# Mutating a minibinder against HypA

The target is the bacterial hydrogenase maturation factor HypA, and the binder is a 63-residue minibinder.

Target sequence: MHELGVVMEVIKVVEKAMKDNDLQQVEKIVLQIGEISSMIPRYILQCFPAAVEGTCLEDTELAIEILPANALCKDCRKVYPAVPTKGVCPHCGSENKELLGGREFNIKEIVAC

Starting binder: NELPLTPGERREFERMARVYLRQNGVDVPELRVRVYRVGRILRVYIAIEWEGRPRVLFMYIPQ

The two are predicted to dock like this:
């Protein structure tokens, strides 16, 4: 359910970008979603067609890029992938970390025509 | 929400935008930037023409 509200916000931002840049039609919107985000890409994609029906974005494609969840080990200062390692540094065994990404929800690009 | 930019600020945002574009494999002769404050983040719209199409890329700068 919160995916629908997020999709509606994406639409508002895209429509403002269209107005501000004198764009009449958008072919594609590219989103970036972090791999440990609470936003489920499939649900975002399922909500989008209904959300844009009857708008100027009705025929617009929505594409999603998944961004990795990298961690910085705070003990050895090496970067490692947080998901396959389950948050344990493979270099020193520390669980003391800072997440560098993986929770993003961003519009990356719109392609107009 | 749009931030008015001085000429110096515009040049700096344009410089950052070119670095961002090159990191994404894009190198264009002309670009236009518009900057919006959204909470504690600046959202920078980068308007270009690439591969024959108008595009707007979005760059996010935490404050």
């Amino acid at each position: 359910m919160h995916e629908l509200g997020v999709v509606m916000e994406v639409i508002k931002v895209v429509e403002k970008a269209m107005k501000d840049n004198d764009l009449q039609q958008v072919e594609k919107i590219v989103l970036q979603i972090g791999e440990i985000s609470s936003m489920i890409p499939r649900y975002i994609l399922q909500c989008f067609p209904a959300a844009v029906e009857g708008t100027c974005l009705e025929d617009t494609e929505l594409a999603i890029e998944i961004l990795p969840a990298n961690a910085l080990c705070k003990d050895c200062r090496k970067v490692y992938p947080a998901v396959p390692t389950k948050g344990v540094c493979p270099h020193c065994g520390s669980e003391n970390k800072e997440l560098l990404g993986g929770r993003e929800f961003n519009i990356k690009e719109i392609v107009a025509c | 929400n749009e931030l008015p930019l001085t000429p110096g600020e515009r040049r700096e945002f344009e410089r950052m935008a070119r670095v961002y574009l090159r990191q994404n494999g894009v190198d264009v002769p002309e670009l236009r930037v518009r900057v919006y404050r959204v909470g504690r983040i600046l959202r920078v719209y980068i308007a270009i023409e690439w591969e024959g199409r108008p595009r707007v890329l979005f760059m996010y700068i935490p404050q």

The site combines a target strand, N106 to A112, with a helix carrying V13, K16, A17, D20 and N21. The binder's third strand pairs with that target strand through backbone hydrogen bonds from P54, V56 and F58, while its first and second strands face the helix. All structures and binding outcomes here are computed rather than measured.

Each round mutates one binder residue in the best design so far.

## Round 1: R32K

Is the R32K variant worse at binding HypA than the starting design?

Prediction: No, it is about equivalent. Neither arginine nor lysine at this first-strand position keeps a contact with the target, and the swap preserves the positive charge. R32 stays.

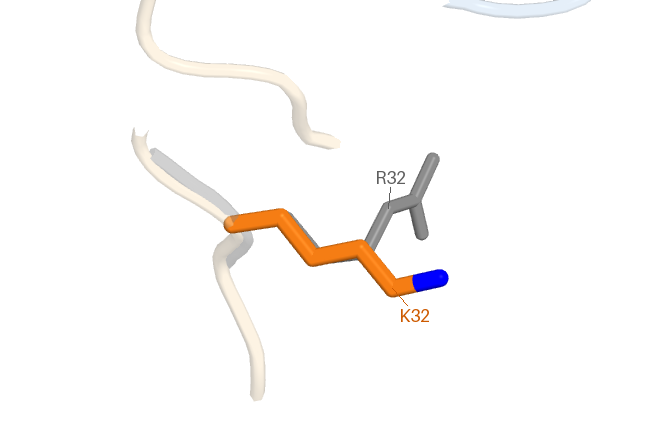
R32K, with the old side chain in gray and the new in orange; target residues, blue in close-ups, are too distant to appear here. Here and below, any dashes link polar atoms that lie close in one sampled model; the text follows the consensus of the predictions, so the two can differ.

## Round 2: F58H

Is F58H tolerated without loss of affinity?

Prediction: No, predicted affinity falls sharply. On the third strand, F58 lies against target I107, K108 and I110. The histidine variant cannot be placed reliably on HypA, so its contacts are unknown. A smaller, more polar ring probably suits the isoleucines poorly. F58 stays.

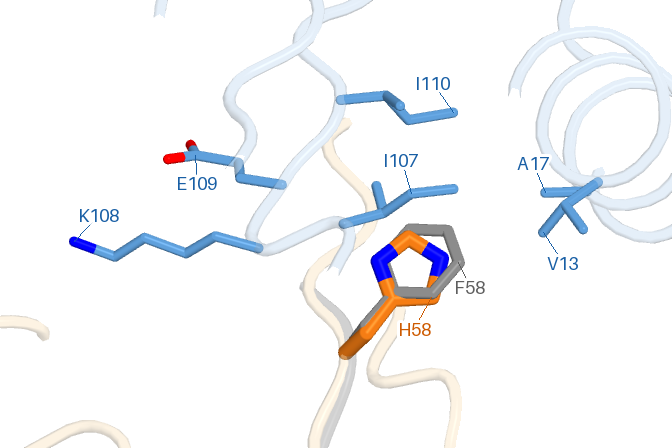
F58H overlaid on the earlier design's pose, with target V13, A17 and I107 to I110.

## Round 3: R55N

Does R55N make the binder stickier to HypA?

Prediction: No, it is modelled as less sticky. Third-strand R55 forms a salt bridge with target E109 and rests against V111. Asparagine still reaches both, but offers E109 only a neutral hydrogen bond, and binder R53 loses touch with V111. Giving up the charge pair is the likely cost, and R55 stays.

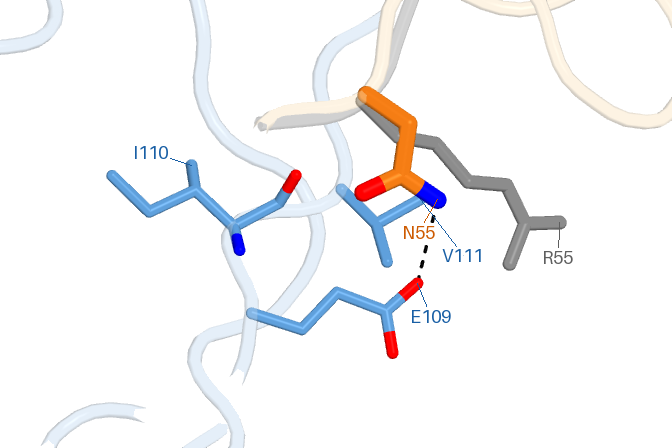
R55N beside target E109, I110 and V111.

## Round 4: R34H

A quick check on R34H: gain, loss, or wash?

Prediction: A wash. On the first strand, R34 leans on target D20 and hydrogen-bonds to its backbone. Histidine bonds to target N21 instead, so one polar contact with the helix may stand in for another. The mutation is not carried forward.

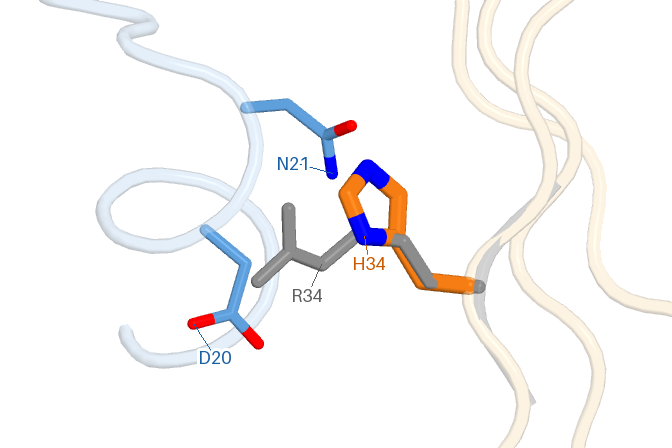
R34H beside target D20 and N21.

## Round 5: R43L

Does the R43L variant bind worse than the best design so far?

Prediction: Yes, it is expected to be far worse. Second-strand R43 touches target V13, and with leucine no dependable binding arrangement emerges. Leucine would normally suit a valine neighbour, so that contact does not explain the drop. R43 stays.

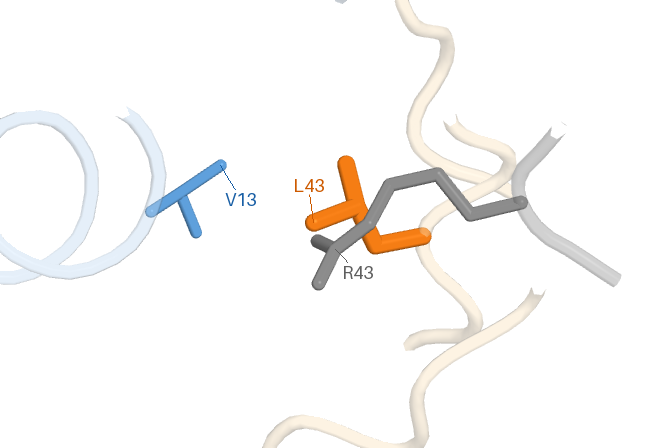
R43L with target V13.

## Round 6: R34P

Can the binder take R34P without losing affinity?

Prediction: No, computed affinity drops. Proline gives up arginine's contacts with target D20 and only grazes N21, although binder F58 gains contact with target E109. Unlike arginine or histidine, proline has no side-chain hydrogen bond to offer, and it may also distort the first strand. R34 stays.

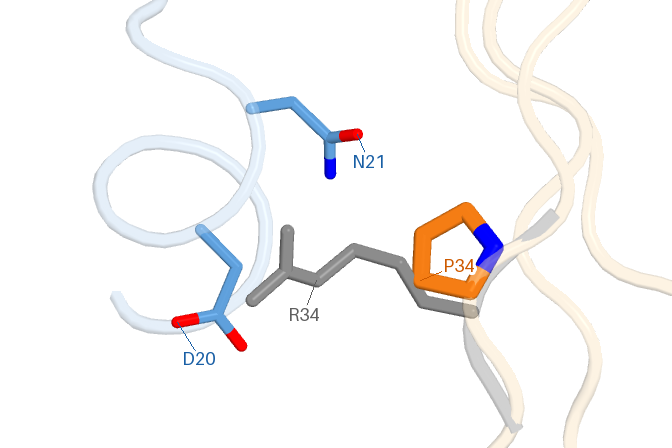
R34P beside target D20 and N21.

## Round 7: L57W

Does L57W make the binder stickier?

Prediction: Yes, it is modelled as stickier. Third-strand L57 touches only target E109. Tryptophan spreads across K108 and E109 and hydrogen-bonds to E109, while binder F58 stops packing against K108. The broad ring, with its NH donor, seems well matched to these long, charged side chains. L57W joins the best design so far.

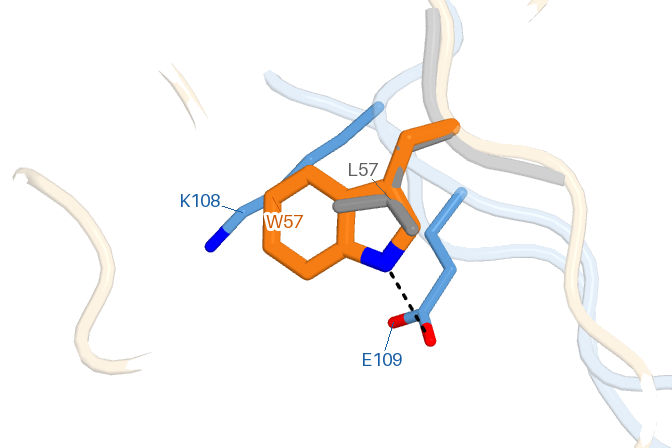
L57W beside target K108 and E109.

## Round 8: R32K

With W57 in place, is R32K a gain, a loss, or a wash?

Prediction: A wash again. Position 32 still makes no lasting contact with HypA as either residue, so the design keeps arginine.

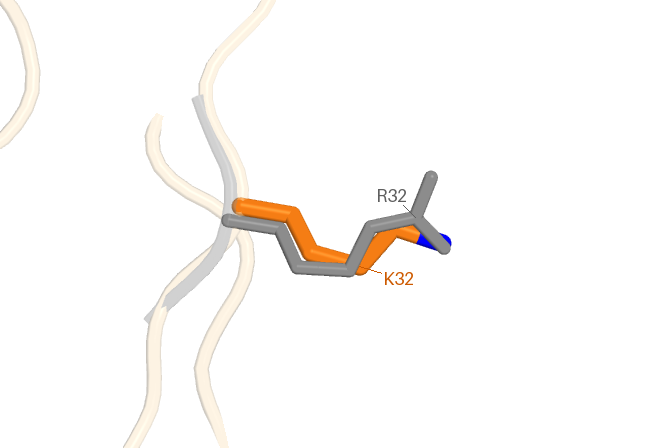
R32K, with no target residue near enough to be drawn.

## Round 9: Y60F

Is the Y60F variant worse at binding than the best design so far?

Prediction: Yes, predicted binding is far worse. Third-strand Y60 sits against target N106 and hydrogen-bonds to the backbone of I107. Phenylalanine keeps the N106 contact but loses the bond, and binder F58 trades contact with target I110 for E109. The missing hydroxyl probably anchors this end of the strand pair. Y60 stays.

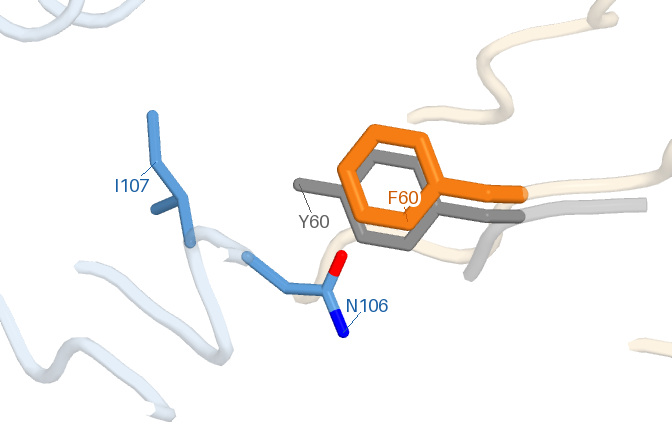
Y60F beside target N106 and I107.

## Round 10: Y20F

Is Y20F tolerated without loss of affinity?

Prediction: Yes, expected affinity is about unchanged. This tyrosine sits in the binder's first helix, and neither ring engages the target steadily. That is presumably why removing a hydroxyl matters so much less here than at position 60. Y20F is not adopted.

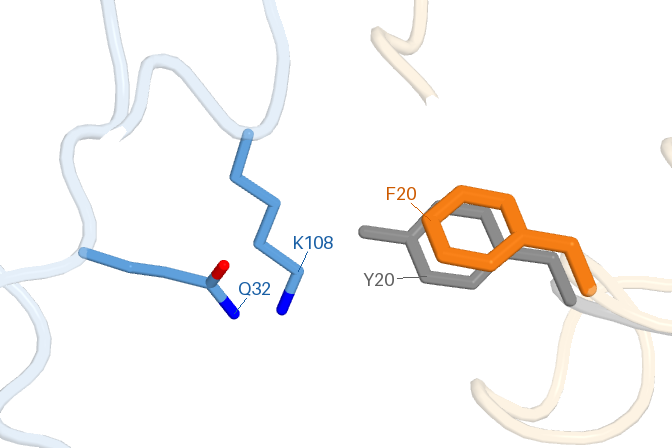
Y20F with target Q32 and K108.

## Round 11: Y45D

Does Y45D make the binder stickier to HypA?

Prediction: Yes, it is computed to be far stickier. Second-strand Y45 rests on target A17, which aspartate only brushes. Binder F58 gains contact with target E109, while binder Y36, R43 and V56 stop packing against target K16, V13 and N21, respectively.

These changes, mostly losses, do not explain the gain. Removing a bulky ring might let the paired strands settle better, or the negative charge might help, but both ideas are conjecture. Y45D is carried forward alongside L57W.

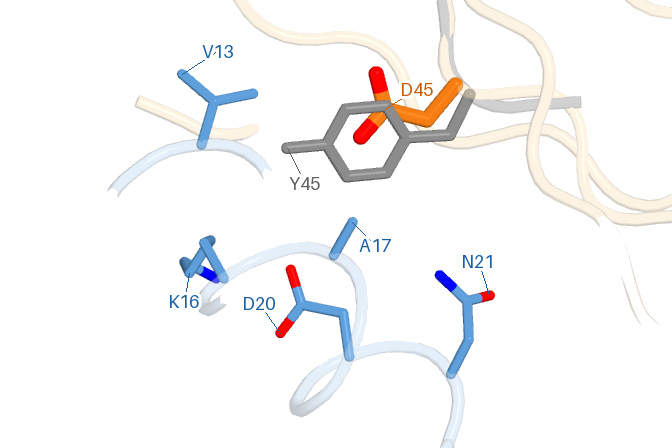
Y45D with target V13, K16, A17, D20 and N21.

## Round 12: W57G

A quick check on W57G: gain, loss, or wash?

Prediction: A loss. Glycine hardly reaches target K108 and E109, so tryptophan's packing and its hydrogen bond to E109 disappear. Glycine's flexibility may also loosen the third strand. W57 stays.

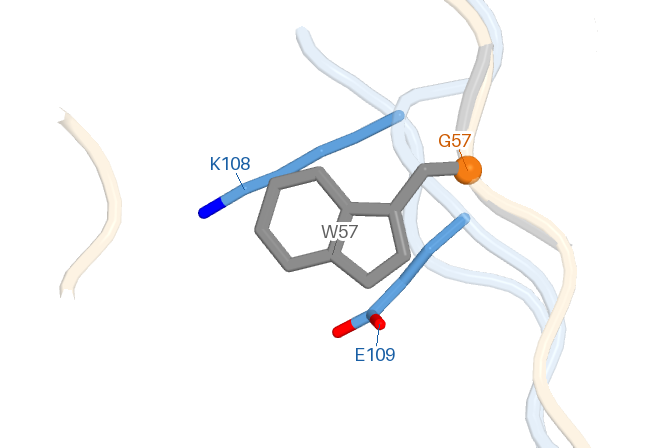
W57G beside target K108 and E109.

## Round 13: Y60F

With D45 in place, does the Y60F variant bind worse than the best design so far?

Prediction: Yes, modelled binding is worse. The ring again keeps its contact with target N106 and loses the bond to the I107 backbone. Binder R43 and F58 both pick up contact with target V13, apparently without making up for the hydroxyl. Y60 stays.

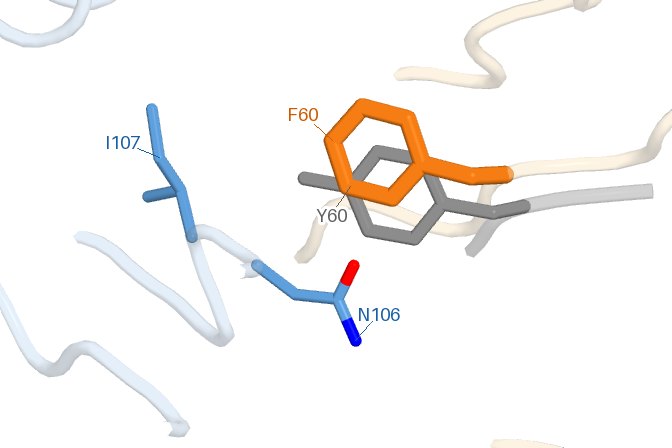
Y60F with target N106 and I107.

## Round 14: R55M

Is R55M tolerated without loss of affinity?

Prediction: No, the predicted loss is large. Methionine keeps the third-strand contact with target V111 but cannot form the salt bridge to E109, and the binder shifts on HypA. Target D20 loses its packing with binder R34 and its hydrogen bond from Y36, which now simply rests against it. Binder R43 gains a salt bridge to D20 and touches target A17, while binder R53 leaves V111.

Together with R55N, this suggests that the charge pair with E109 helps hold the binder in place. R55 stays.

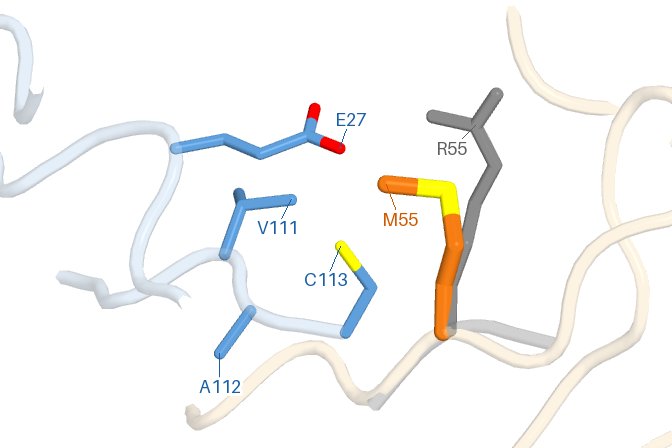
R55M, with the old binder overlaid on the new pose, and target E27, V111, A112 and C113.

## Round 15: P54A

Does P54A make the binder stickier?

Prediction: No, it is expected to be about equally sticky. Third-strand P54 nestles against target L23 and A112. Alanine loses that packing but keeps the backbone hydrogen bond with A112, suggesting that the proline ring adds little. The design keeps P54.

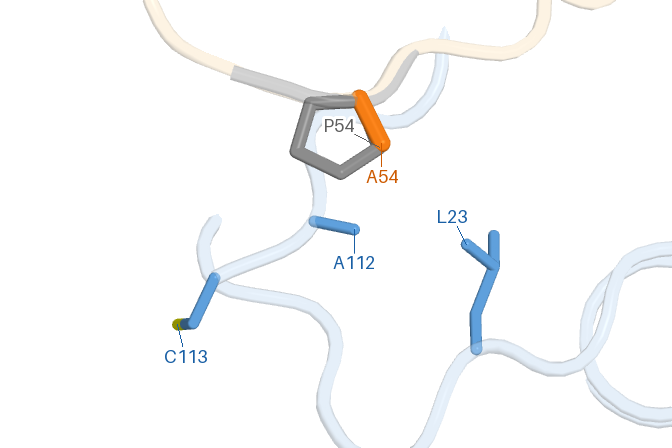
P54A beside target L23, A112 and C113.

## Round 16: W57D

Is W57D a gain, a loss, or a wash?

Prediction: A loss. Aspartate removes the ring that covers target K108 and E109 and sets a negative charge close to E109, where tryptophan supplies a hydrogen bond. Lost packing and repulsion probably both contribute. W57 stays.

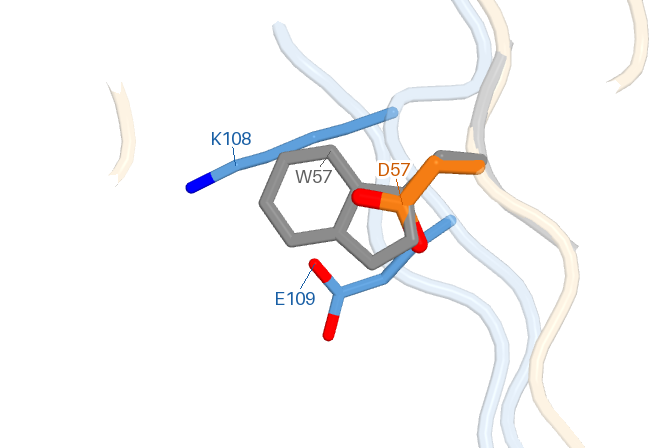
W57D beside target K108 and E109.

## The resulting design

The best design overall carries L57W and Y45D. It is predicted to bind far better than the starting design, and its interface is modelled with confidence.

Final binder: NELPLTPGERREFERMARVYLRQNGVDVPELRVRVYRVGRILRVDIAIEWEGRPRVWFMYIPQ

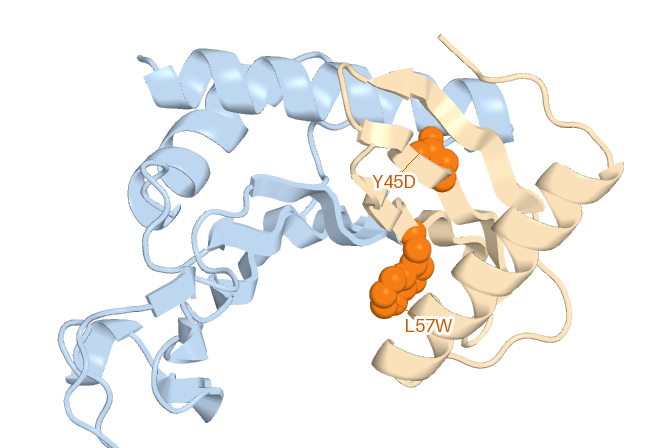
The final complex, with HypA in pale blue, the binder in pale orange and the side chains introduced by Y45D and L57W as orange spheres.

## What HypA wants from a binder

The predictions favor a binder strand that pairs with the target's backbone at K108, I110 and A112, with side chains matched to their neighbours. Binder position 55 does best as arginine, opposite target E109, and position 57 as tryptophan, covering K108 and bonding to E109. Position 58 favors a nonpolar aromatic ring against target A17, I107 and I110, and position 60 a tyrosine that bonds to the I107 backbone. Binder R53 and V56 also contact target E27 and I110, respectively, though neither is tested by mutation.

Facing the target helix, the predictions strongly prefer aspartate to tyrosine at binder position 45 and arginine to leucine at 43, for reasons the contacts leave open. Position 34 accepts arginine or histidine, each hydrogen-bonding to the helix. The mutations tried at binder positions 20, 32 and 54 make little difference.

The changes to avoid are a neutral residue at 55, glycine or aspartate at 57, histidine at 58, loss of the hydroxyl at 60, leucine at 43 and proline at 34.